# Mutations at the interface of a minibinder and an ascorbate-specific EIIA component

The starting design was a 64-residue minibinder that lay with two helices against its target, the EIIA component of the ascorbate-specific phosphotransferase system from Bacillales. All structures and binding outcomes described here were predicted by computation, and none was measured.

Target sequence: MLHELITRDTIVLKEEVRNWKEAIQYASEPLLKKGWIEPEYVKAMIHIIETLGPYVVLTPHVAIAHARPDAGVNRLSMSLLRLKKSVSFGRGQEVHLIIILAAIDQKLHLHALSDLSQLLSEEKNIERMIHTEKIEEIEELIHQYSRKQCN

Starting design: MSKKEKRFMWMKYFILIIIIAQMGLDELLKEAVDAFKKLKAGEDVEENMKKLDDIEEEVARKNQ

Modelled complex:
């Protein structure tokens, strides 16, 4: 499930960005290009963070940005931006991994979020994704944590 | 609580917040985010966990 959403086409590797708004924009670019989200969805994600603060920073190094589906989601989709140099989301929160979650309903994305939870529970996985120069290592790690539906 | 156990707990409540945001429940979202921030900061941990658990029950009722 997770490996069907975060694919080579939706993984972005960059050295750095200027600020967290730019991070959201770059992370969204593959989904915008495919037409899976609209520019309004990007604005909605930024607006929530501006209004409520950077609660989207789940754990050190990792943010998961999201907004209401009716703000411009055309397809259940996810992307991952990896930054070699962190970007500040404010209040001392430095982030290397920015995940966009674009969901149409509450049920379909839960399997992907469960897979993602398992992946992010291990610090070594986060460190590996931050430091690798090979997109293939990120793909392999995501595939490793994408559980089969038989258990 | 171990670091791994904390991450699972944080992820659980974070998923709840994602659901609330997707439902467009703006007031409940503010309540959940506030409690989540305090929980992660180690402020009134038991109280904020209870707030989040109560919110989770409310969300479950809305989804029936």
């Amino acid at each position: 499930m997770l490996h069907e959403l975060i694919t080579r086409d939706t993984i972005v590797l960059k050295e750095e960005v200027r600020n967290w708004k730019e991070a959201i924009q770059y992370a969204s670019e593959p989904l915008l290009k495919k037409g899976w989200i609209e520019p309004e969805y990007v604005k909605a994600m930024i607006h929530i963070i501006e209004t409520l603060g950077p609660y989207v920073v789940l754990t050190p190094h990792v943010a998961i940005a999201h907004a209401r589906p009716d703000a411009g989601v055309n397809r259940l989709s996810m992307s991952l931006l990896r930054l070699k140099k962190s970007v500040s989301f404010g209040r001392g929160q430095e982030v290397h991994l920015i995940i966009i979650l674009a969901a149409i309903d509450q049920k379909l994305h839960l399997h992907a979020l469960s897979d993602l939870s398992q992946l992010l529970s291990e610090e070594k996985n986060i460190e590996r994704m931050i430091h690798t120069e090979k997109i293939e290592e990120i793909e392999e790690l995501i595939h490793q944590y994408s559980r089969k539906q038989c258990n | 609580m171990s670091k791994k156990e904390k991450r699972f707990m944080w992820m659980k409540y974070f998923i709840l917040i994602i659901i609330i945001a997707q439902m467009g429940l703006d007031e409940l979202l503010k309540e959940a985010v506030d409690a989540f921030k305090k929980l992660k900061a180690g402020e009134d941990v038991e109280e904020n966990m209870k707030k989040l658990d109560d919110i989770e029950e409310e969300v479950a009722r809305k989804n029936q």

Helix 1 supplied most of the interface. Near its beginning, Lys4 and Arg7 formed salt bridges with target Glu122 and Glu123, respectively, and Phe8 rested against target Gln118 and Ser121. Further along, Met11, Phe14, Ile15, Ile17 and Ile18 covered a largely hydrophobic target surface that included Tyr55, Leu58, Ile64 and Leu113, while Gln22 reached target Pro69 and His109. From helix 2, Leu29, Val33, Lys37 and Lys40 followed the target segment running from Leu52 to Leu58.

Each step introduced one mutation into the running best, initially the starting design, and compared the result with it.

## The target loop around Leu58 and the flanks of helix 1

Step 1 evaluated Lys40Trp, which replaced a helix 2 lysine that donated hydrogen bonds to the backbone of target Val57 and Leu58. This binder was predicted to bind far more weakly than the running best. Tryptophan only grazed target Thr59. On helix 1, Lys4 lost its salt bridge and Phe8 left target Gln118 and Ser121, suggesting that the disturbance had spread along the interface.

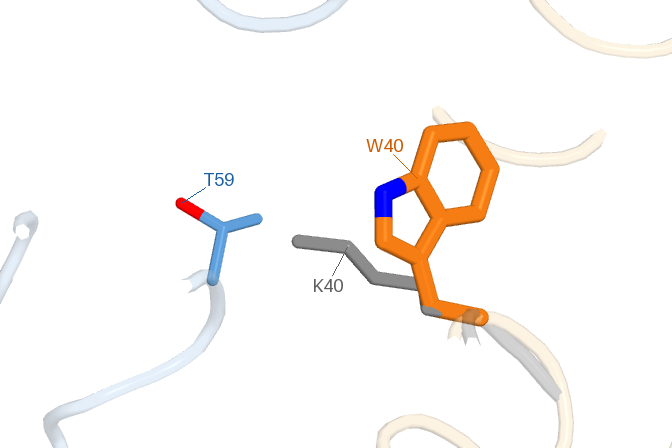
Lys40Trp near target Thr59, with the old binder laid onto the new pose, the old side chain in gray, the new one in orange and the target in blue. Throughout, dashed lines are the polar contacts of just the one model drawn; the discussion ignores those that don't recur across predictions.

In step 2, Lys40Thr exchanged the same backbone-bonding lysine for a small polar residue. After this mutation, the predicted affinity was much lower. Threonine found no lasting contact, Phe8 parted from target Gln118, and Gln22 lost its hydrogen bond to target His109. A hydroxyl can donate a hydrogen bond, but this one probably sat too close to the helix to reach the loop.

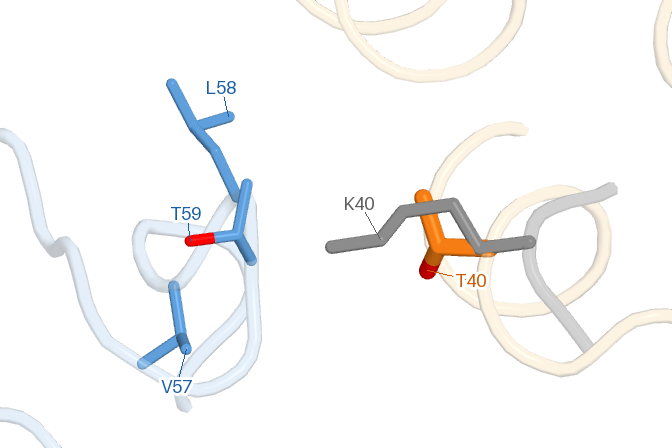
Lys40Thr, shown with target Val57, Leu58 and Thr59.

Step 3 made Met23Phe on helix 1, where methionine lightly brushed target Gln106. Against the running best, modelled binding was about equivalent. The ring settled more fully against Gln106, but covering this polar loop residue apparently offered little, and the mutation was not carried forward.

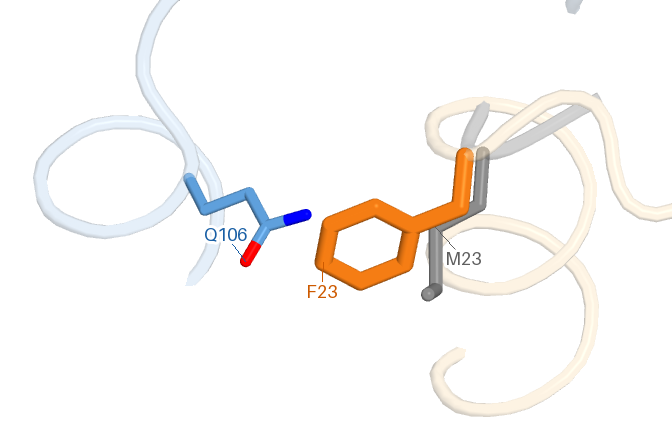
Met23Phe beside target Gln106.

Step 4 evaluated Lys40Ile, putting a branched hydrocarbon in place of the donor to the target's Val57 and Leu58 backbone. This binder was expected to bind far more weakly than the running best. Isoleucine made no persistent contact, and the bond from Gln22 to target His109 disappeared. The likely cause was that its side chain had nothing to offer backbone carbonyls.

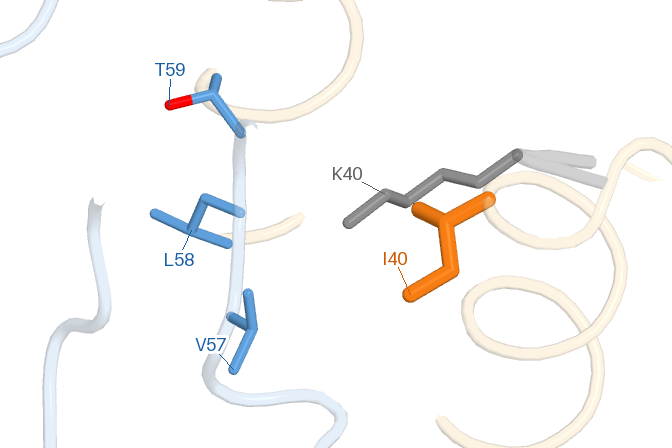
Lys40Ile and the target loop residues Val57, Leu58 and Thr59.

Step 5 introduced Lys40Leu, again replacing the lysine bonded to the target loop. The computed affinity was much lower afterwards. Leucine merely skimmed target Leu58, while Phe8 lost target Gln118 and Ser121 and Phe14 lost target Tyr55. A glancing hydrophobic contact seemed a poor substitute for the hydrogen bonds.

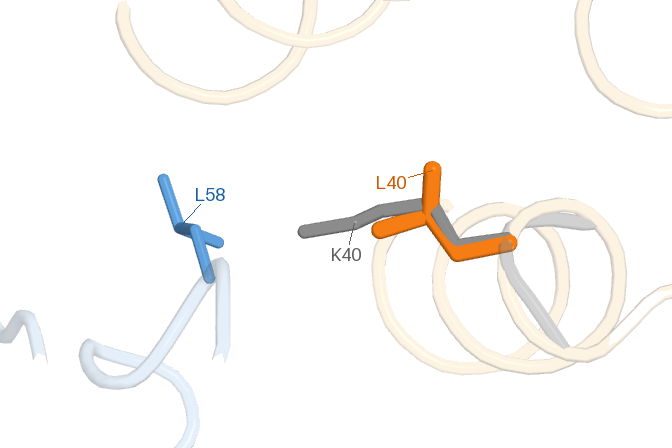
Lys40Leu near target Leu58, with the old binder superimposed on the new pose.

In step 6, Lys40Met substituted a similarly flexible, unbranched chain for the lysine that reached target Val57 and Leu58. Relative to the running best, predicted binding was far weaker. Methionine held no stable contact, and Phe8 separated from target Gln118. Because methionine approximates the shape of lysine, the result pointed to the charged amino group as the important feature.

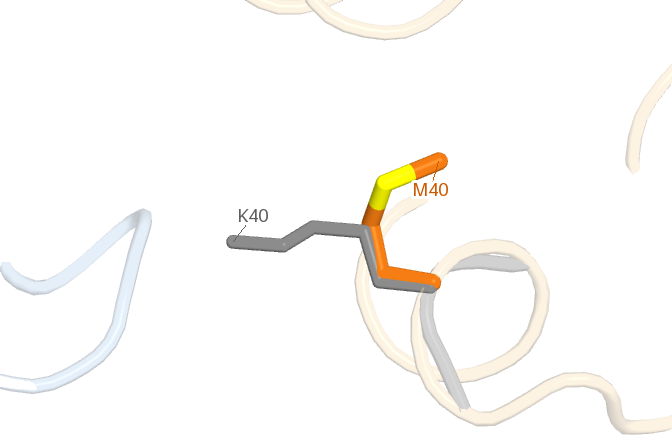
Lys40Met, with the old binder laid onto the new pose and no target residue near enough to be drawn.

Step 7 evaluated Ile17Tyr at a helix 1 position that leaned on target Tyr55. This binder was predicted to bind much more weakly than the running best. The new tyrosine still met target Tyr55, but Phe14 no longer did, and Phe8 lost target Gln118 and Ser121. The larger ring may have crowded its neighbour and altered the seating of the helix.

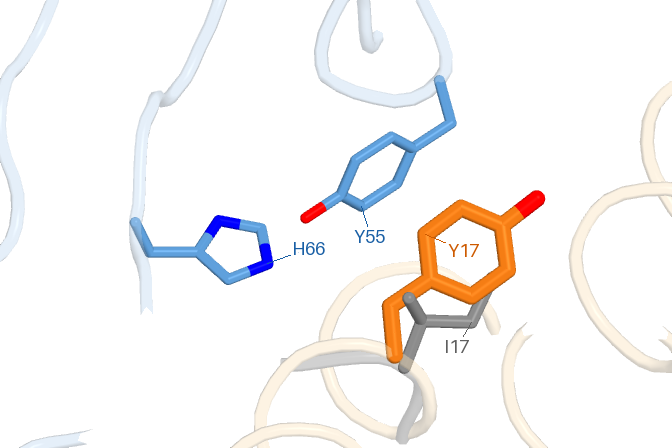
Ile17Tyr with target Tyr55 and His66.

In step 8, Lys40Arg placed a different positive group where lysine bonded to the backbone of target Val57 and Leu58. After the exchange, the modelled affinity was lower, although the drop was smaller than with the earlier replacements. Arginine kept those hydrogen bonds and also lay against target Leu58, yet Phe8 lost target Gln118 and Ser121, and Ile15 lost target Leu113. Retaining a charged donor probably limited the damage, while its greater bulk may have displaced helix 1.

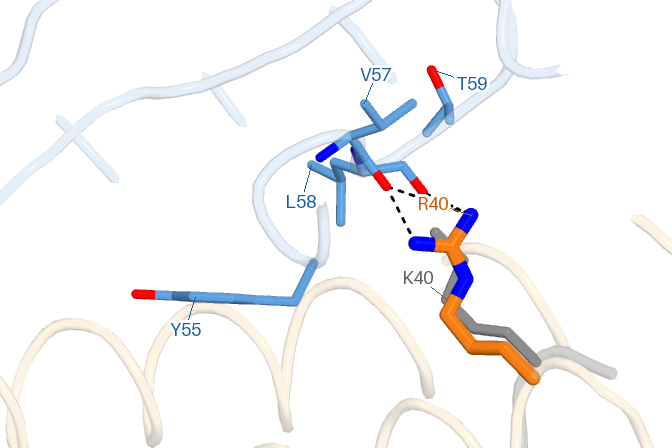
Lys40Arg among target Tyr55, Val57, Leu58 and Thr59.

## The central hydrophobic surface and its margins

Step 9 made Met11Thr, shortening a helix 1 side chain that spanned target Leu58 and Ser117. Compared with the running best, still the starting design, predicted binding was weaker. Of these partners, threonine retained only Ser117. Ile19 gained contact with target Leu110, while Phe8 lost target Gln118. The length of methionine was probably needed to cover the target's Leu58.

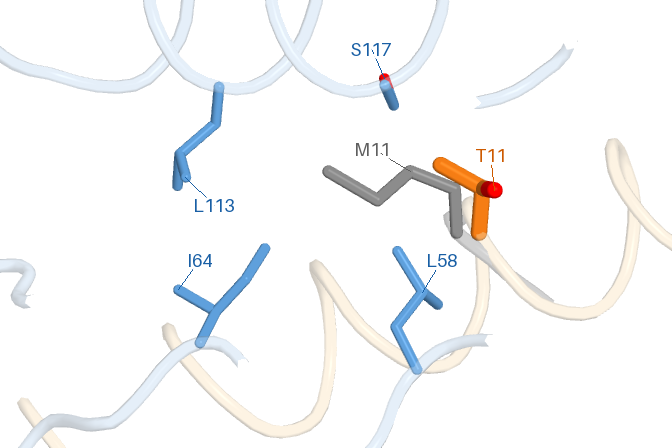
Met11Thr with target Leu58, Ile64, Leu113 and Ser117.

Step 10 evaluated Val33Asn on helix 2, where valine nestled against target Leu52 and Tyr55. This binder was computed to bind more weakly than the running best. Asparagine kept only the tyrosine contact. Leu29 gained target Tyr55 as Phe14 lost it, and the hydrogen bonds from Gln22 to target His109 and from Lys37 to the target's Leu52 backbone were broken. A polar amide appeared ill suited to this nonpolar patch.

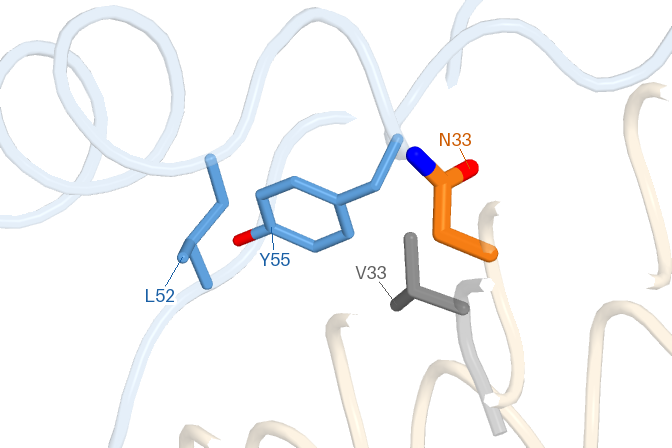
Val33Asn beside target Leu52 and Tyr55.

In step 11, Trp10Ser removed a large helix 1 ring that had only slight contact with target Leu58 and Thr59. The predicted affinity was lower after this mutation. Serine just grazed target Leu58, Ile19 gained target Leu110, and Phe8 lost target Gln118 and Ser121. The sparse contacts of tryptophan did not readily explain the result, although its bulk may have helped to position nearby side chains.

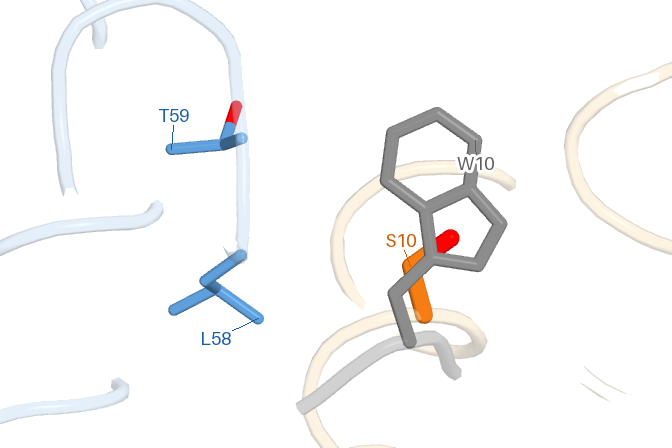
Trp10Ser near target Leu58 and Thr59.

Step 12 introduced Gln22Ser, trimming the residue that touched target Pro69 and hydrogen-bonded to target His109. Against the running best, expected binding was roughly equivalent. Serine kept the proline contact without the hydrogen bond, and Ile18 came to rest against target His109. The bond was either dispensable or offset by this new contact. Gln22 was retained.

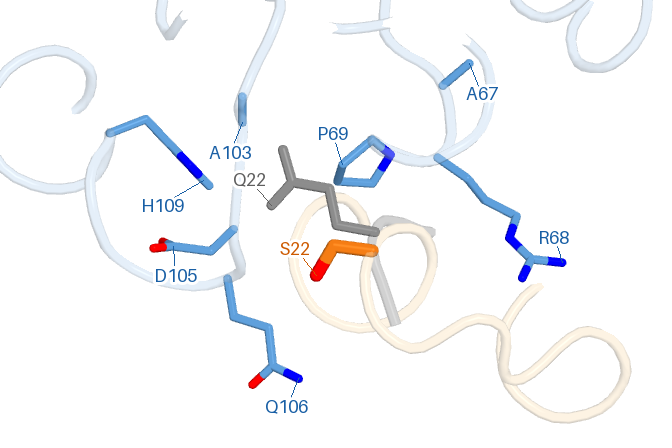
Gln22Ser amid target residues including Arg68, Pro69, Gln106 and His109.

Step 13 evaluated Ile15Leu, exchanging the helix 1 residue that lay against target Leu113 for its isomer. This binder was predicted to bind more weakly than the running best. Leucine preserved that contact, but Gln22 lost its bond to target His109. As the same bond had been lost without evident cost in step 12, the contacts gave no clear explanation. The branching of isoleucine may simply have fitted more closely.

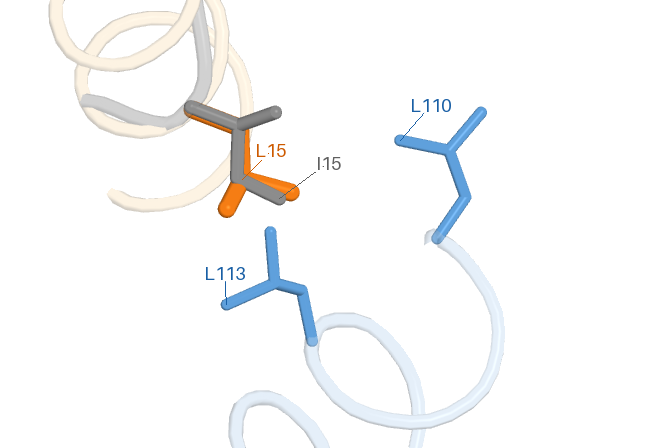
Ile15Leu with target Leu110 and Leu113.

## Helix 2 along the target segment from Leu52 to Leu58

In step 14, Lys37Met replaced a lysine that hydrogen-bonded to the backbone of target Leu52. After this mutation, the predicted affinity was higher, and the variant became the running best. Methionine gave up the bond and lay against target Pro54, Tyr55 and Arg91. Its flexible, nonpolar chain probably suited the proline and tyrosine rings, and removing a positive charge near the arginine may also have helped. The same exchange had been very costly at binder position 40, so a backbone hydrogen bond alone did not reveal how much a lysine contributed.

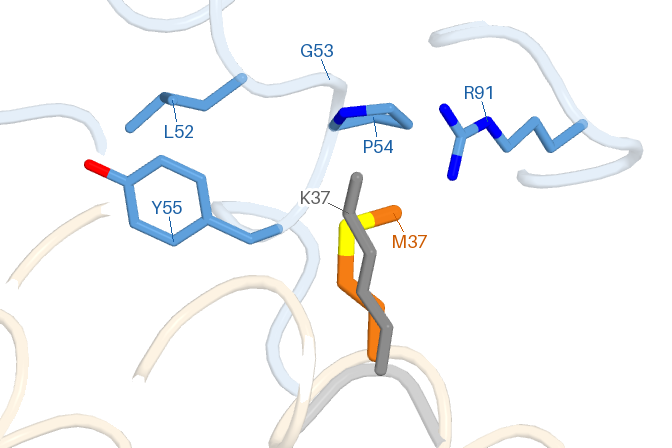
Lys37Met with target Leu52, Gly53, Pro54, Tyr55 and Arg91.

Step 15 added Lys40Gly to the Met37 design, deleting the side chain that bonded to target Val57 and Leu58. Relative to the new running best, modelled binding was weaker. Glycine made no lasting contact, Lys4 lost target Ser121 and Glu122, and Phe8 lost target Gln118. Meanwhile, Trp10 formed a hydrogen bond to the target's Leu58 backbone, and Ile18 and Ile19 gained target Leu113 and Leu110, respectively. These additions may have partly compensated for the missing lysine.

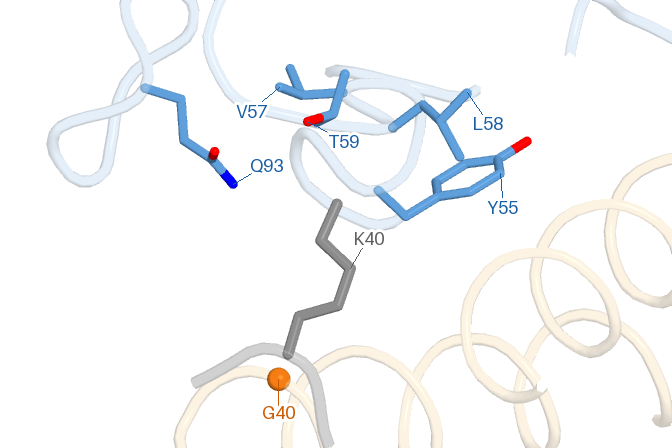
Lys40Gly with target Tyr55, Val57, Leu58, Thr59 and Gln93.

## The two ends of helix 1

Step 16 evaluated Lys3Asn near the start of helix 1, where lysine formed a salt bridge with target Glu123 in the running best. This binder was expected to bind about as strongly as its parent. Asparagine made only faint contact with the glutamate, and Arg7 gained a hydrogen bond to the backbone of target Leu120. The peripheral salt bridge was probably worth little, as is common for those exposed to water. The mutation was not kept.

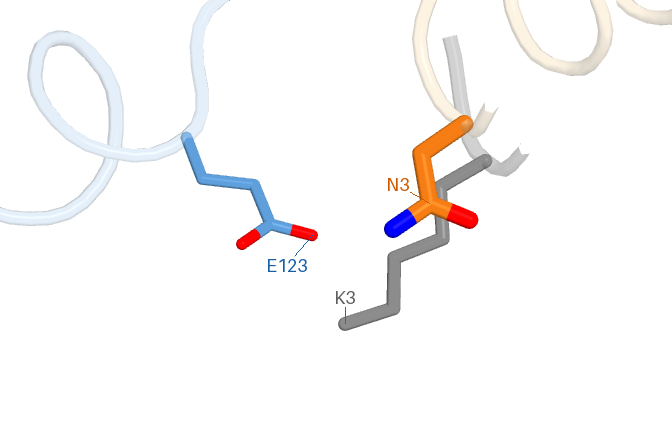
Lys3Asn beside target Glu123.

In step 17, Gly24Asn added a side chain in the loop following helix 1, where glycine scarcely met target Arg68. The computed affinity was essentially the same afterwards. Asparagine lay against the arginine and hydrogen-bonded to it, but the cost of ordering and dehydrating these polar groups may have cancelled the benefit. The running best kept Gly24.

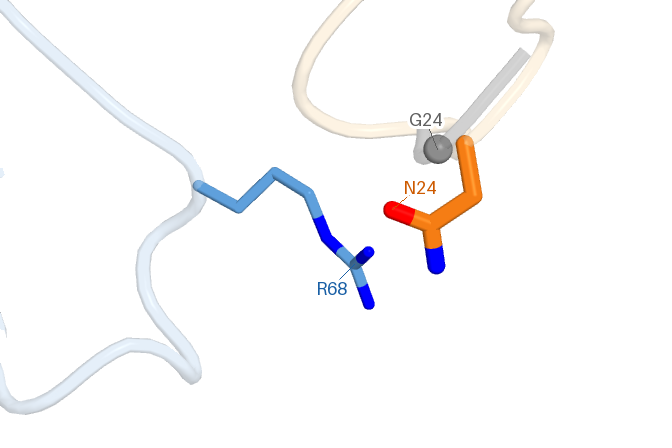
Gly24Asn beside target Arg68.

Step 18 made Ala21Val, enlarging a helix 1 residue that had only marginal contact with target His66 and Arg68. Against the running best, predicted binding was stronger, and the mutation was carried forward. Valine fitted against target Ile48, His66, Ala67 and Arg68. In addition, Phe14 reached target His66, and Arg7 bonded to the backbone of target Leu120. The added methyl groups most likely filled space that alanine had left empty.

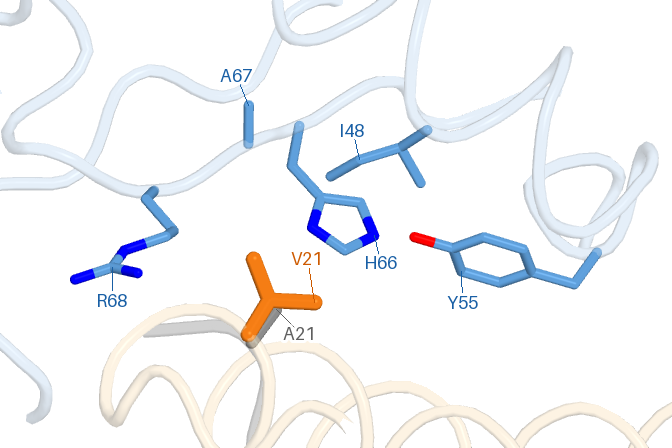
Ala21Val among target Ile48, Tyr55, His66, Ala67 and Arg68.

## The interface as a whole

The best design overall carried Ala21Val + Lys37Met. It was predicted to bind far better than the starting design, and its interface was modelled with confidence.

Final design: MSKKEKRFMWMKYFILIIIIVQMGLDELLKEAVDAFMKLKAGEDVEENMKKLDDIEEEVARKNQ

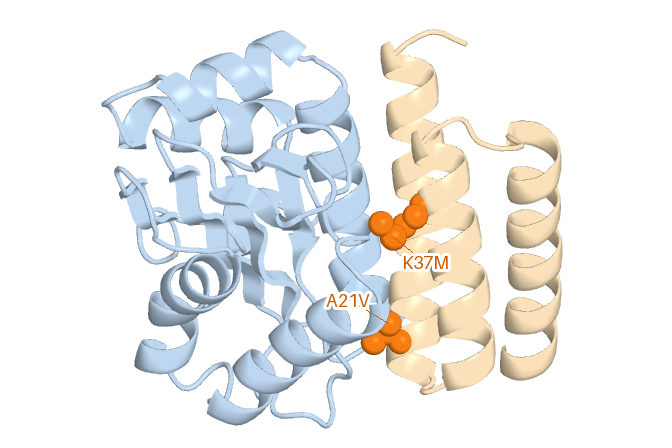
The whole final complex, with the target in pale blue, the binder in pale orange and the side chains changed by Ala21Val + Lys37Met as orange spheres.

The predictions favoured a binder that covered the target's hydrophobic surface with closely fitted nonpolar side chains. On helix 1, this meant a long methionine at position 11, isoleucines at 15 and 17 and a valine at 21, with a bulky tryptophan alongside at 10. Phe14 and Ile18 lay at the centre of this face, although neither was varied. On helix 2, the preferred residues were valine at 33 and methionine at 37, both against target Tyr55. The clearest polar preference was for lysine at binder position 40, which bonded to the backbone of target Val57 and Leu58 and was matched by no replacement tried, including arginine.

Changes at binder positions 3, 22, 23 and 24 made little difference to predicted binding, even when they added or removed a polar bond. The models disfavoured replacing Lys40, placing tyrosine at 17 or leucine at 15, and introducing small polar residues at 10, 11 or 33. They favoured modest additions of nonpolar contact beside the existing hydrophobic face, with the lysine's hold on the target loop left intact.